User: The target is the biotin/lipoyl-containing protein from Natroniella, and what catches the eye at the site is a lysine between two methionines, the spot where domains of this family usually carry their cofactor. A 63-residue minibinder is modelled against that face.
Target sequence: MRKFKVKVNNKEYLVEVEEVDRKEAETFGGEEVRGDDPKKSSGRAEIISPLAGVVNQILLTEGQAVESNQLIIILEAMKMEHEIRVDSAGTIRAINVAEGETVEAGDTLMVVE
Starting binder: SPSDEIMKKMIAGYIAMMVQQQGGKMPQTIYIRVRKDKVKELLKLFAEYLKENPDIKVEVEKL

The two are predicted to dock like this:
């Protein structure tokens, strides 16, 4: 995995890129430790799509426990896969989308409690 | 695997396009999975985007 700092019009972003082969491993967990979610220690959270795209993979099921920064959904947008991660630990309450479904920015993908 | 310079150029165009499309709702940390054999194709796509949008200022640094 490679990490880049990207500055666009005076705003900085951390970009983490994973290069994959043609065949994706099913055991891909995407467990990256990012402890930068201080506000959501408990309660209900909605996971919002950051961009328009197609749901490529849903990596977990309702009722499953998740950890902070756990990979939960892969979106395909602009010929790239975009990883969606939860901000805080919790349990998957609802999955609002299906694999192959087209989503827009701001759409609720799932609910974590 | 693609060189860091190729990756920087591809990422520059991709993130610039995302920022323009999403406005101010971009997450601070962005996670991307890319096929190694698609990086050069994506570079062409995103380089053309930056050429069409020359007023977007983009800088990339590998960490």
């Amino acid at each position: 995995m490679r990490k880049f700092k990207v500055k666009v019009n005076n705003k900085e972003y951390l970009v983490e890129v994973e290069e994959v082969d043609r065949k994706e491993a099913e055991t891909f967990g995407g467990e990256e430790v990012r402890g930068d979610d201080p506000k959501k220690s408990s309660g209900r959270a909605e996971i919002i799509s950051p961009l328009a795209g197609v749901v490529n993979q849903i990596l977990l099921t309702e009722g499953q426990a998740v950890e902070s920064n756990q990979l939960i959904i892969i979106l395909e947008a602009m010929k790239m896969e975009h990883e969606i991660r939860v901000d805080s630990a919790g349990t998957i309450r609802a999955i609002n989308v299906a694999e192959g479904e087209t989503v827009e920015a701001g759409d609720t993908l799932m609910v974590v409690e | 695997s693609p060189s860091d310079e190729i990756m920087k150029k591809m990422i520059a165009g991709y993130i610039a396009m995302m920022v323009q499309q999403q406005g101010g709702k971009m997450p601070q940390t962005i996670y991307i999975r890319v096929r190694k054999d698609k990086v050069k194709e994506l570079l062409k796509l995103f380089a053309e985007y930056l050429k069409e949008n020359p007023d977007i200022k983009v800088e990339v640094e590998k960490l």
What is the parent doing there, and how firm is any of this?

Advisor: Structures and binding effects alike are calculated here; nothing was measured. That lysine is the target's Lys79. In the starting model the binder's Glu41 forms a salt bridge with it, while Met10, Tyr14 and Phe46 rest on the neighbouring methionines. Strand 1 of the binder pairs by backbone with the target between Leu14 and Val20 and at Glu81 and Glu83, strand 2 pairs near Lys5 and Lys7, and helix 1 covers nonpolar residues such as Phe4, Val15 and Val17.

User: Step one is Lys8Arg + Glu59Ser. Should I expect that to leave predicted binding intact, or change it?

Advisor: The binder's Lys8, on helix 1, lies against the target's Phe4. Glu59, on strand 2, pairs with Lys7 backbone to backbone. Predicted binding stays about the same, so the parent is kept. Arg8 still covers Phe4, and Ser59 keeps the backbone pairing. The likely reason is that little is lost: one positive side chain replaces another, and the second contact never depended on a side chain.

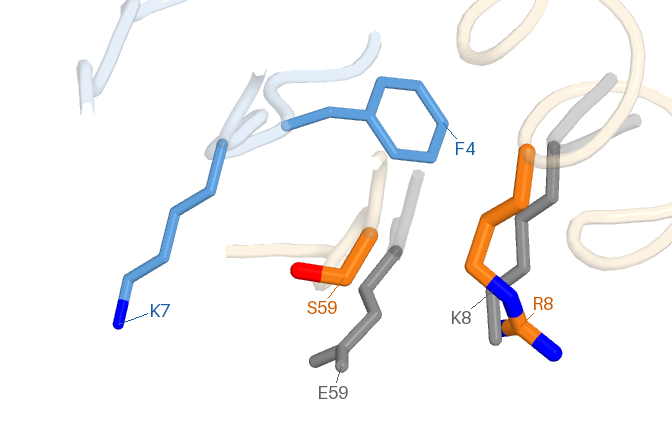
Lys8Arg + Glu59Ser near the target's Phe4 and Lys7, with old side chains in gray, new ones in orange and target residues in blue. Only one of the repeated predictions is pictured each time, with dashes for its possible hydrogen bonds; a bond that most other predictions lack is treated as absent in the text.

User: Next, Leu63Val alone. Can you help me understand its effect on how well the binder is predicted to recognise the target?

Advisor: Leu63 is the binder's last residue. It touches the target's Lys3, Phe4 and Lys5, and pairs with Lys3 through its backbone. Predicted recognition looks essentially the same, and the parent stands. Val63 keeps all of those contacts, though the binder's Glu61 loses its salt bridge with Lys5. A slightly smaller nonpolar side chain probably does the same job here.

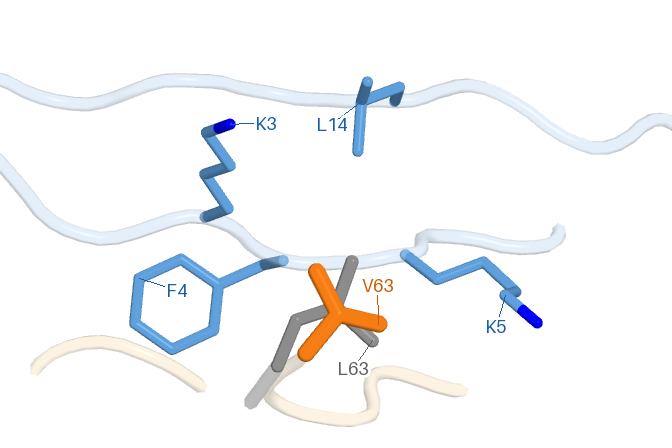
Leu63Val beside the target's Lys3, Phe4, Lys5 and Leu14.

User: Imagine a version that differs from the parent only by Gln21Ala + Asp37Glu. How would its predicted affinity compare?

Advisor: Gln21, on helix 1, only grazes the target's Ala52, while Asp37, at the start of helix 2, forms a salt bridge with Arg22. Predicted affinity is comparable, and neither swap is carried forward. Ala21 has no lasting contact. Glu37 rests against Arg22, though no salt bridge is modelled, and the binder's Phe46 loses Met78. Keeping a negative charge beside Arg22 may be why so little changes.

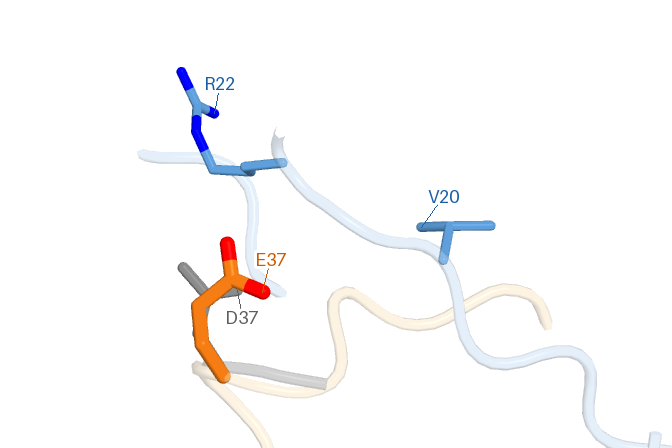
Asp37Glu near the target's Val20 and Arg22, with the old binder laid onto the new pose.

User: Which way does predicted affinity move with Ile30Tyr?

Advisor: Ile30 is in strand 1, against the target's Tyr13 and Val15, with backbone pairing to Leu14 and Glu16. Predicted affinity stays put, and so does the parent. Tyr30 keeps every one of those contacts and adds Met78, while the pose shifts and the binder's Tyr14 and Met17 move from the methionines to Leu51. An aromatic ring seems to suit this largely nonpolar patch about as well as isoleucine does.

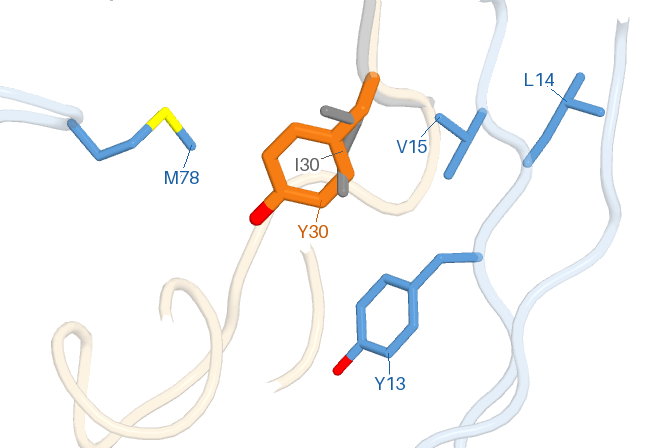
Ile30Tyr among the target's Tyr13, Leu14, Val15 and Met78, with the old binder laid onto the new pose.

User: Would Phe46Met + Lys57Asn leave predicted binding intact, or alter it?

Advisor: Phe46, on helix 2, covers the target's Met78 and Met80. Lys57, in a loop, bonds to Asn9 through its backbone. Binding is predicted to hold at about the same level, so the parent carries on unchanged. Asn57 keeps the backbone bonds, but Met46 makes only a faint contact with Met78, and the binder's Ile32 lets go of Val17. The contacts don't explain why those losses cost so little.

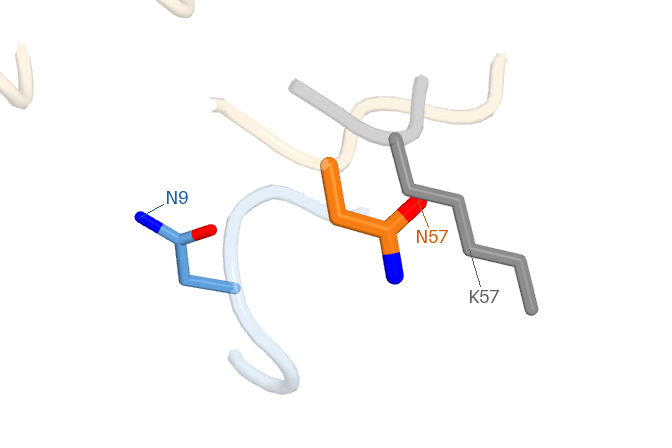
Lys57Asn beside the target's Asn9.

User: What about Gln22Phe + Arg33Phe, and how well the binder is predicted to recognise the target?

Advisor: Gln22, on helix 1, touches the target's Leu51. Arg33, in strand 1, has salt bridges with Glu24, Glu81 and Glu83, lies against Phe28, and pairs with Glu81 through its backbone. Predicted recognition is much the same, and the parent remains. Phe22 turns to Ala52. Phe33 gives up the salt bridges and the backbone pairing and settles on Met1 and Glu18. The contacts alone would suggest a cost, and they don't show why none appears.

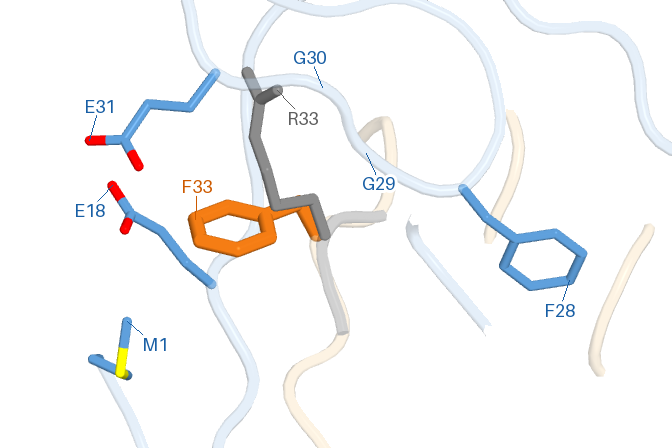
Arg33Phe near the target's Met1, Glu18, Phe28, Gly29, Gly30 and Glu31, with the old binder laid onto the new pose.

User: Now take the parent with Met7His + Ala16Asp. How does its predicted affinity compare?

Advisor: Both are on helix 1. Met7 lies on the target's Val17 and Glu19, and Ala16 brushes Val8. Predicted affinity is lower, and the swaps are dropped. Neither new side chain is placed with confidence, so there are no new contacts to read. Polar histidine and charged aspartate probably suit a helix facing nonpolar residues less well, but the pair can't be separated.

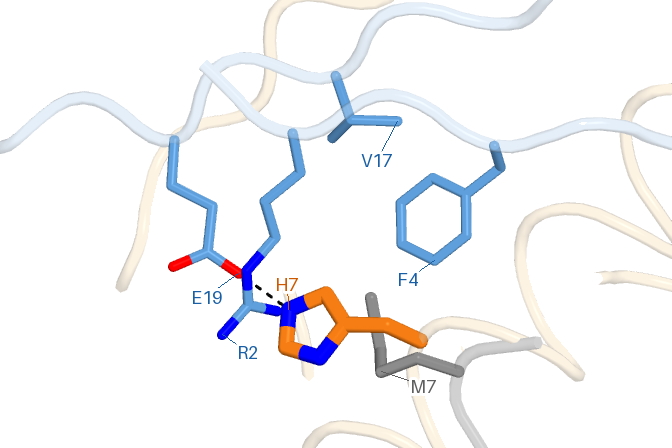
Met7His near the target's Arg2, Phe4, Val17 and Glu19.

User: And with Ser1Glu + Arg33Glu, which direction does predicted affinity take?

Advisor: Ser1 hydrogen-bonds to the target's Arg2, and Arg33 has the acidic partners already described. Predicted affinity goes nowhere in particular, and the parent is kept. Glu1 makes no lasting contact. Glu33 touches Val20 and sits close to Glu18 and Glu104, which share its charge. The pose shifts, with the binder's Met7 reaching Arg2. That movement may soften the clash of charges, but the contacts don't settle it.

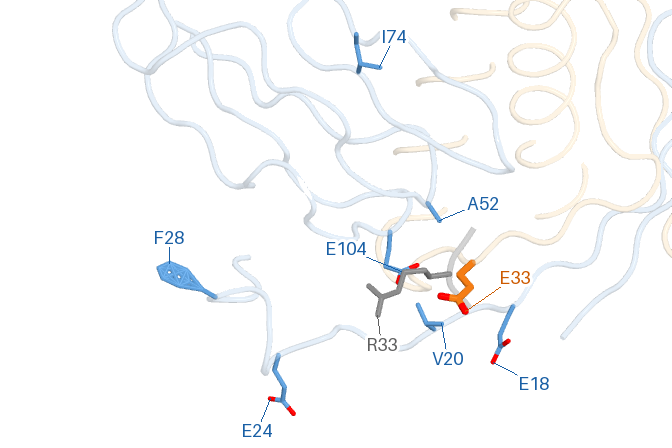
Arg33Glu among the target's Glu18, Val20, Glu24, Phe28, Ala52, Ile74 and Glu104.

User: Does Arg33Gln + Asp37Tyr change predicted binding, or leave it alone?

Advisor: These replace the same arginine and the Asp37 that bridges to the target's Arg22. It is predicted to leave binding about as it was, so the parent holds. Gln33 only skims Glu18, Val20 and Arg85, and Tyr37 finds no steady partner. Elsewhere, the binder's Tyr31 gains a hydrogen bond to Glu18 and a contact with Met1, which may offset the lost charge pairs.

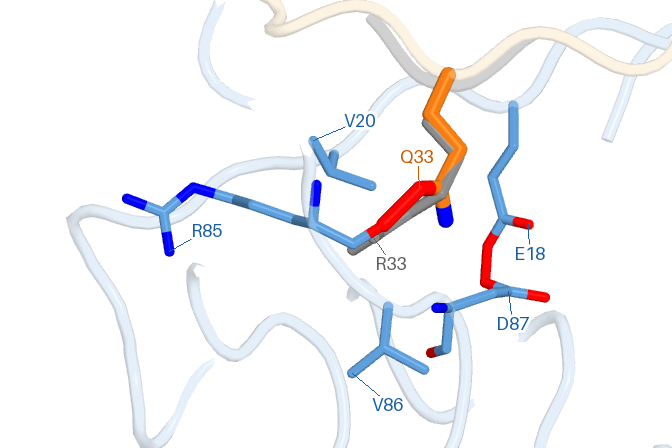
Arg33Gln near the target's Glu18, Val20, Arg85, Val86 and Asp87, with the old binder laid onto the new pose.

User: I'd like to understand Tyr31Ser + Lys36Phe. What happens to predicted recognition?

Advisor: Tyr31, in strand 1, touches the target's Glu16 and Arg85 and pairs with Glu83 through its backbone. Lys36, opening helix 2, touches Glu19, bonds to Val20 by backbone and forms a salt bridge with Asp21. Predicted recognition is essentially unchanged, and the parent stays. Ser31 barely reaches Glu16, and Phe36 keeps only Glu19. The pose shifts, and the binder's Tyr14 and Gln21 gain hydrogen bonds to Ala52's backbone and to His82, which may compensate.

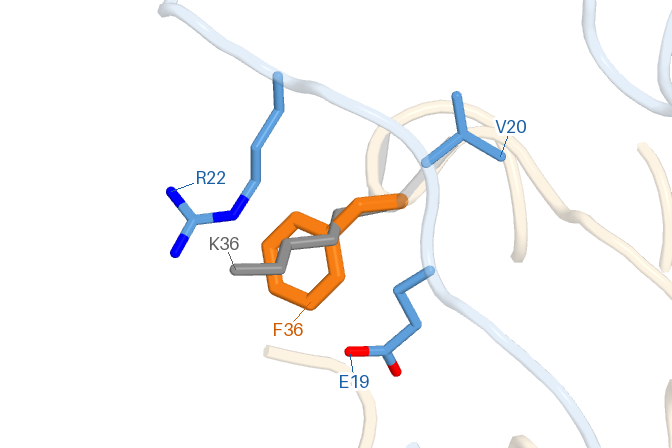
Lys36Phe near the target's Glu19, Val20 and Arg22, with the old binder laid onto the new pose.

User: Suppose the only differences from the parent are Pro2Val + Arg33Lys. Is the predicted affinity higher, lower or similar?

Advisor: Pro2, near the binder's start, hydrogen-bonds to the target's Arg2 through its backbone; Arg33 again faces the glutamates. Predicted affinity is similar, and the parent is retained. Val2 keeps its bond and adds Glu19. Lys33 rests on Glu18 without a modelled salt bridge. It does keep a positive charge in acidic surroundings, which may help hold the level.

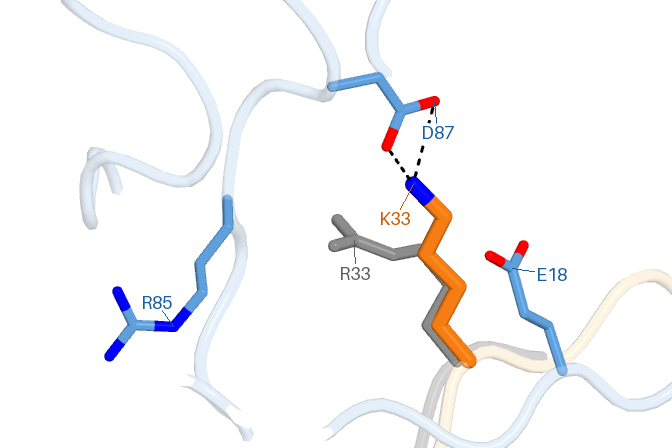
Arg33Lys near the target's Glu18, Arg85 and Asp87, with the old binder laid onto the new pose.

User: Where does predicted affinity go with Pro27Met + Ile30Trp?

Advisor: Pro27, in the loop before strand 1, skims the target's Tyr13 and Pro50. Ile30 covers Tyr13 and Val15. Predicted affinity barely moves, and the parent is unchanged. Met27 settles on Pro50, and Trp30 keeps its old contacts while reaching Leu51 and His82. Against that, the binder's Met26 loses Tyr13 and Ile32 loses Val17, so gains and losses may roughly cancel.

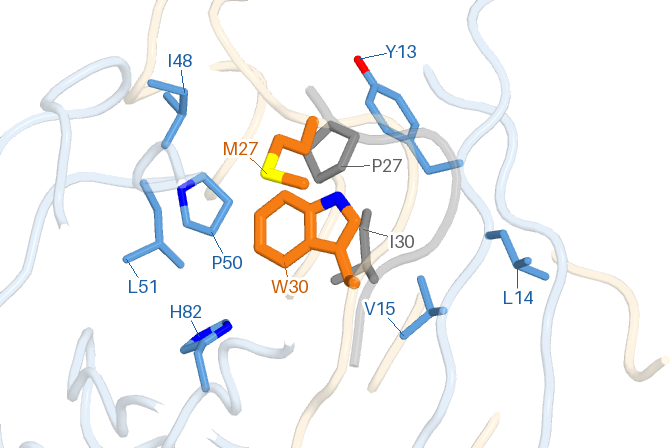
Pro27Met + Ile30Trp among the target's Tyr13, Leu14, Val15, Ile48, Pro50, Leu51 and His82.

User: Should I expect Tyr31Arg, on its own, to alter predicted binding?

Advisor: Tyr31 touches the target's Glu16 and Arg85, with backbone pairing to Glu83. Yes, predicted binding changes for the better, and the version with Arg31 becomes the parent. Arg31 keeps the pairing and the contact with Glu16, and now forms a salt bridge with that glutamate. Opposite charges meeting is the likely reason, and here the gain belongs to a single swap.

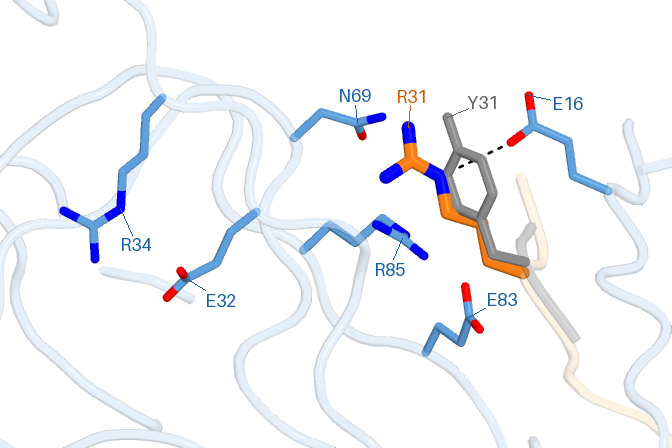
Tyr31Arg near the target's Glu16, Glu32, Arg34, Asn69, Glu83 and Arg85.

User: On that new parent, how do Thr29Ile + Asp55Glu affect predicted recognition?

Advisor: Thr29, at the start of strand 1, lies on the target's Leu14, while Asp55, in a loop, just reaches Asn9. Predicted recognition improves, and both swaps join the parent. The contacts are the same as before: Ile29 on Leu14, Glu55 faintly at Asn9. A more nonpolar side chain against leucine could account for it, but the two swaps came together, so that is only a guess.

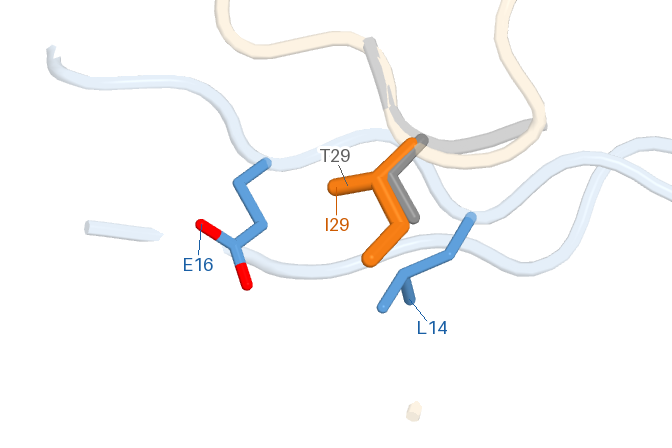
Thr29Ile beside the target's Leu14 and Glu16.

User: Next, the parent plus Met18Leu + Ile32Val. How does predicted affinity compare?

Advisor: Met18, on helix 1, touches the target's Leu51, Met78 and His82. Ile32, in strand 1, covers Val15, Val17, Met80 and His82, and pairs with Glu16 and Glu18 by backbone. Predicted affinity is higher, and both swaps are carried forward. Leu18 touches its neighbours only lightly. Val32 keeps the pairing and all but Val15, while the binder's Met7 gains Arg2. Both positions stay nonpolar, but the contacts don't explain the gain.

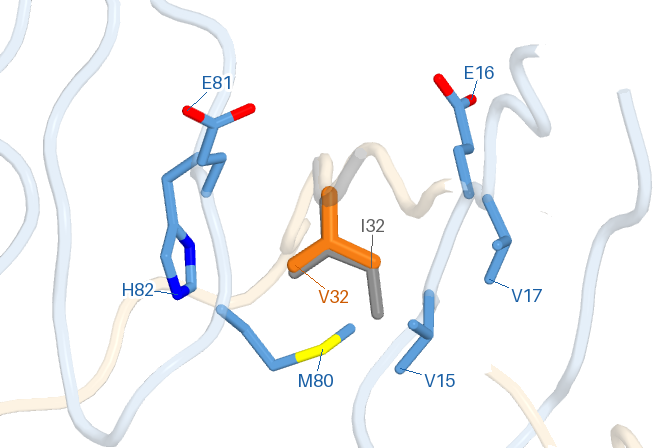
Ile32Val among the target's Val15, Glu16, Val17, Met80, Glu81 and His82.

User: Which way does Gln28Pro + Val32Lys push predicted affinity?

Advisor: Gln28 pairs with the target's Leu14 by backbone, and Val32 sits on Val17, Met80 and His82. Predicted affinity falls steeply, so the parent keeps Gln28 and Val32. Both backbone pairings survive in the model, but Lys32's side chain touches nothing, the pose shifts, and the binder's Ile11 and Tyr14 lose Val15 and Met78. A charged side chain in a mostly nonpolar spot is a likely cause, though proline's share is unknown.

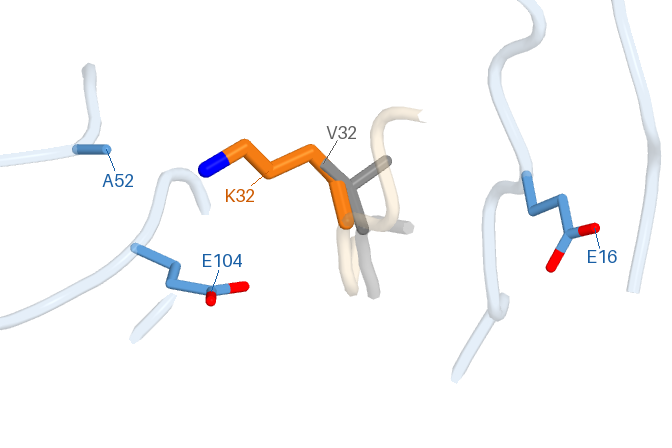
Val32Lys near the target's Glu16, Ala52 and Glu104, with the old binder laid onto the new pose.

User: Does Met10Ile + Arg33Glu leave predicted binding intact?

Advisor: Met10, on helix 1, grazes the target's Met80. In this parent Arg33 touches Glu18 and Ile74 and forms a salt bridge with Glu81. Predicted binding changes much for the worse, and the parent stays. Ile10 touches nothing steadily, and Glu33 now sits close to Glu81 and Glu83. Repulsion between like charges is a plausible reason. Still, Arg33Glu with Ser1Glu made little difference in an earlier parent, so the blame can't be fixed on this position alone.

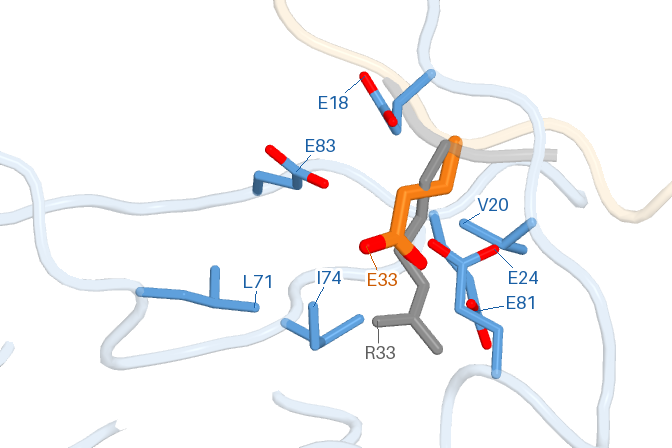
Arg33Glu among the target's Glu18, Val20, Glu24, Leu71, Ile74, Glu81 and Glu83.

User: So which design stands at the end?

Advisor: The one carrying Tyr31Arg, Thr29Ile, Asp55Glu, Met18Leu and Ile32Val. It is predicted to bind far better than the start.
Final binder: SPSDEIMKKMIAGYIAMLVQQQGGKMPQIIRVRVRKDKVKELLKLFAEYLKENPEIKVEVEKL

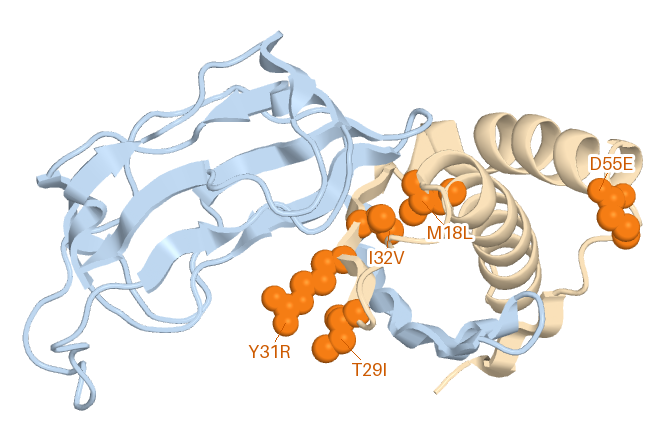
The whole final complex, with the target in pale blue, the binder in pale orange and the side chains that differ from the start as orange spheres.

User: What, then, does this target want from a binder?

Advisor: The predictions favor a strand that pairs with the target from Leu14 to Val20 and at Glu81 and Glu83, with side chains matched to what each one meets. At position 31, arginine suits Glu16, the clearest lesson because that swap was tried alone. At 32, facing Val17, Met80 and His82, a compact nonpolar residue is favored and lysine looks risky, though it was tried only alongside a proline. Position 30 accepts isoleucine or a large aromatic, and 29 may prefer isoleucine against Leu14.

Position 33 is less certain. Arginine fits the acidic surroundings, yet phenylalanine, glutamine, lysine and even glutamate held level in the earlier parent, each with a partner swap. Glutamate went with a steep predicted loss only later, beside Met10Ile, so it is best avoided there.

On helix 1, nonpolar residues at 7, 11 and 15 cover Phe4, Val6, Val15 and Val17, and polar or charged replacements at 7 and 16 are a poor bet, though those two were only tested together. At the binder's end, leucine or valine at 63 serves equally well by Lys3, Phe4 and Lys5. As for Lys79, the final model merely rests Leu45 against it; the interface is carried mostly by the strands and nonpolar residues around it.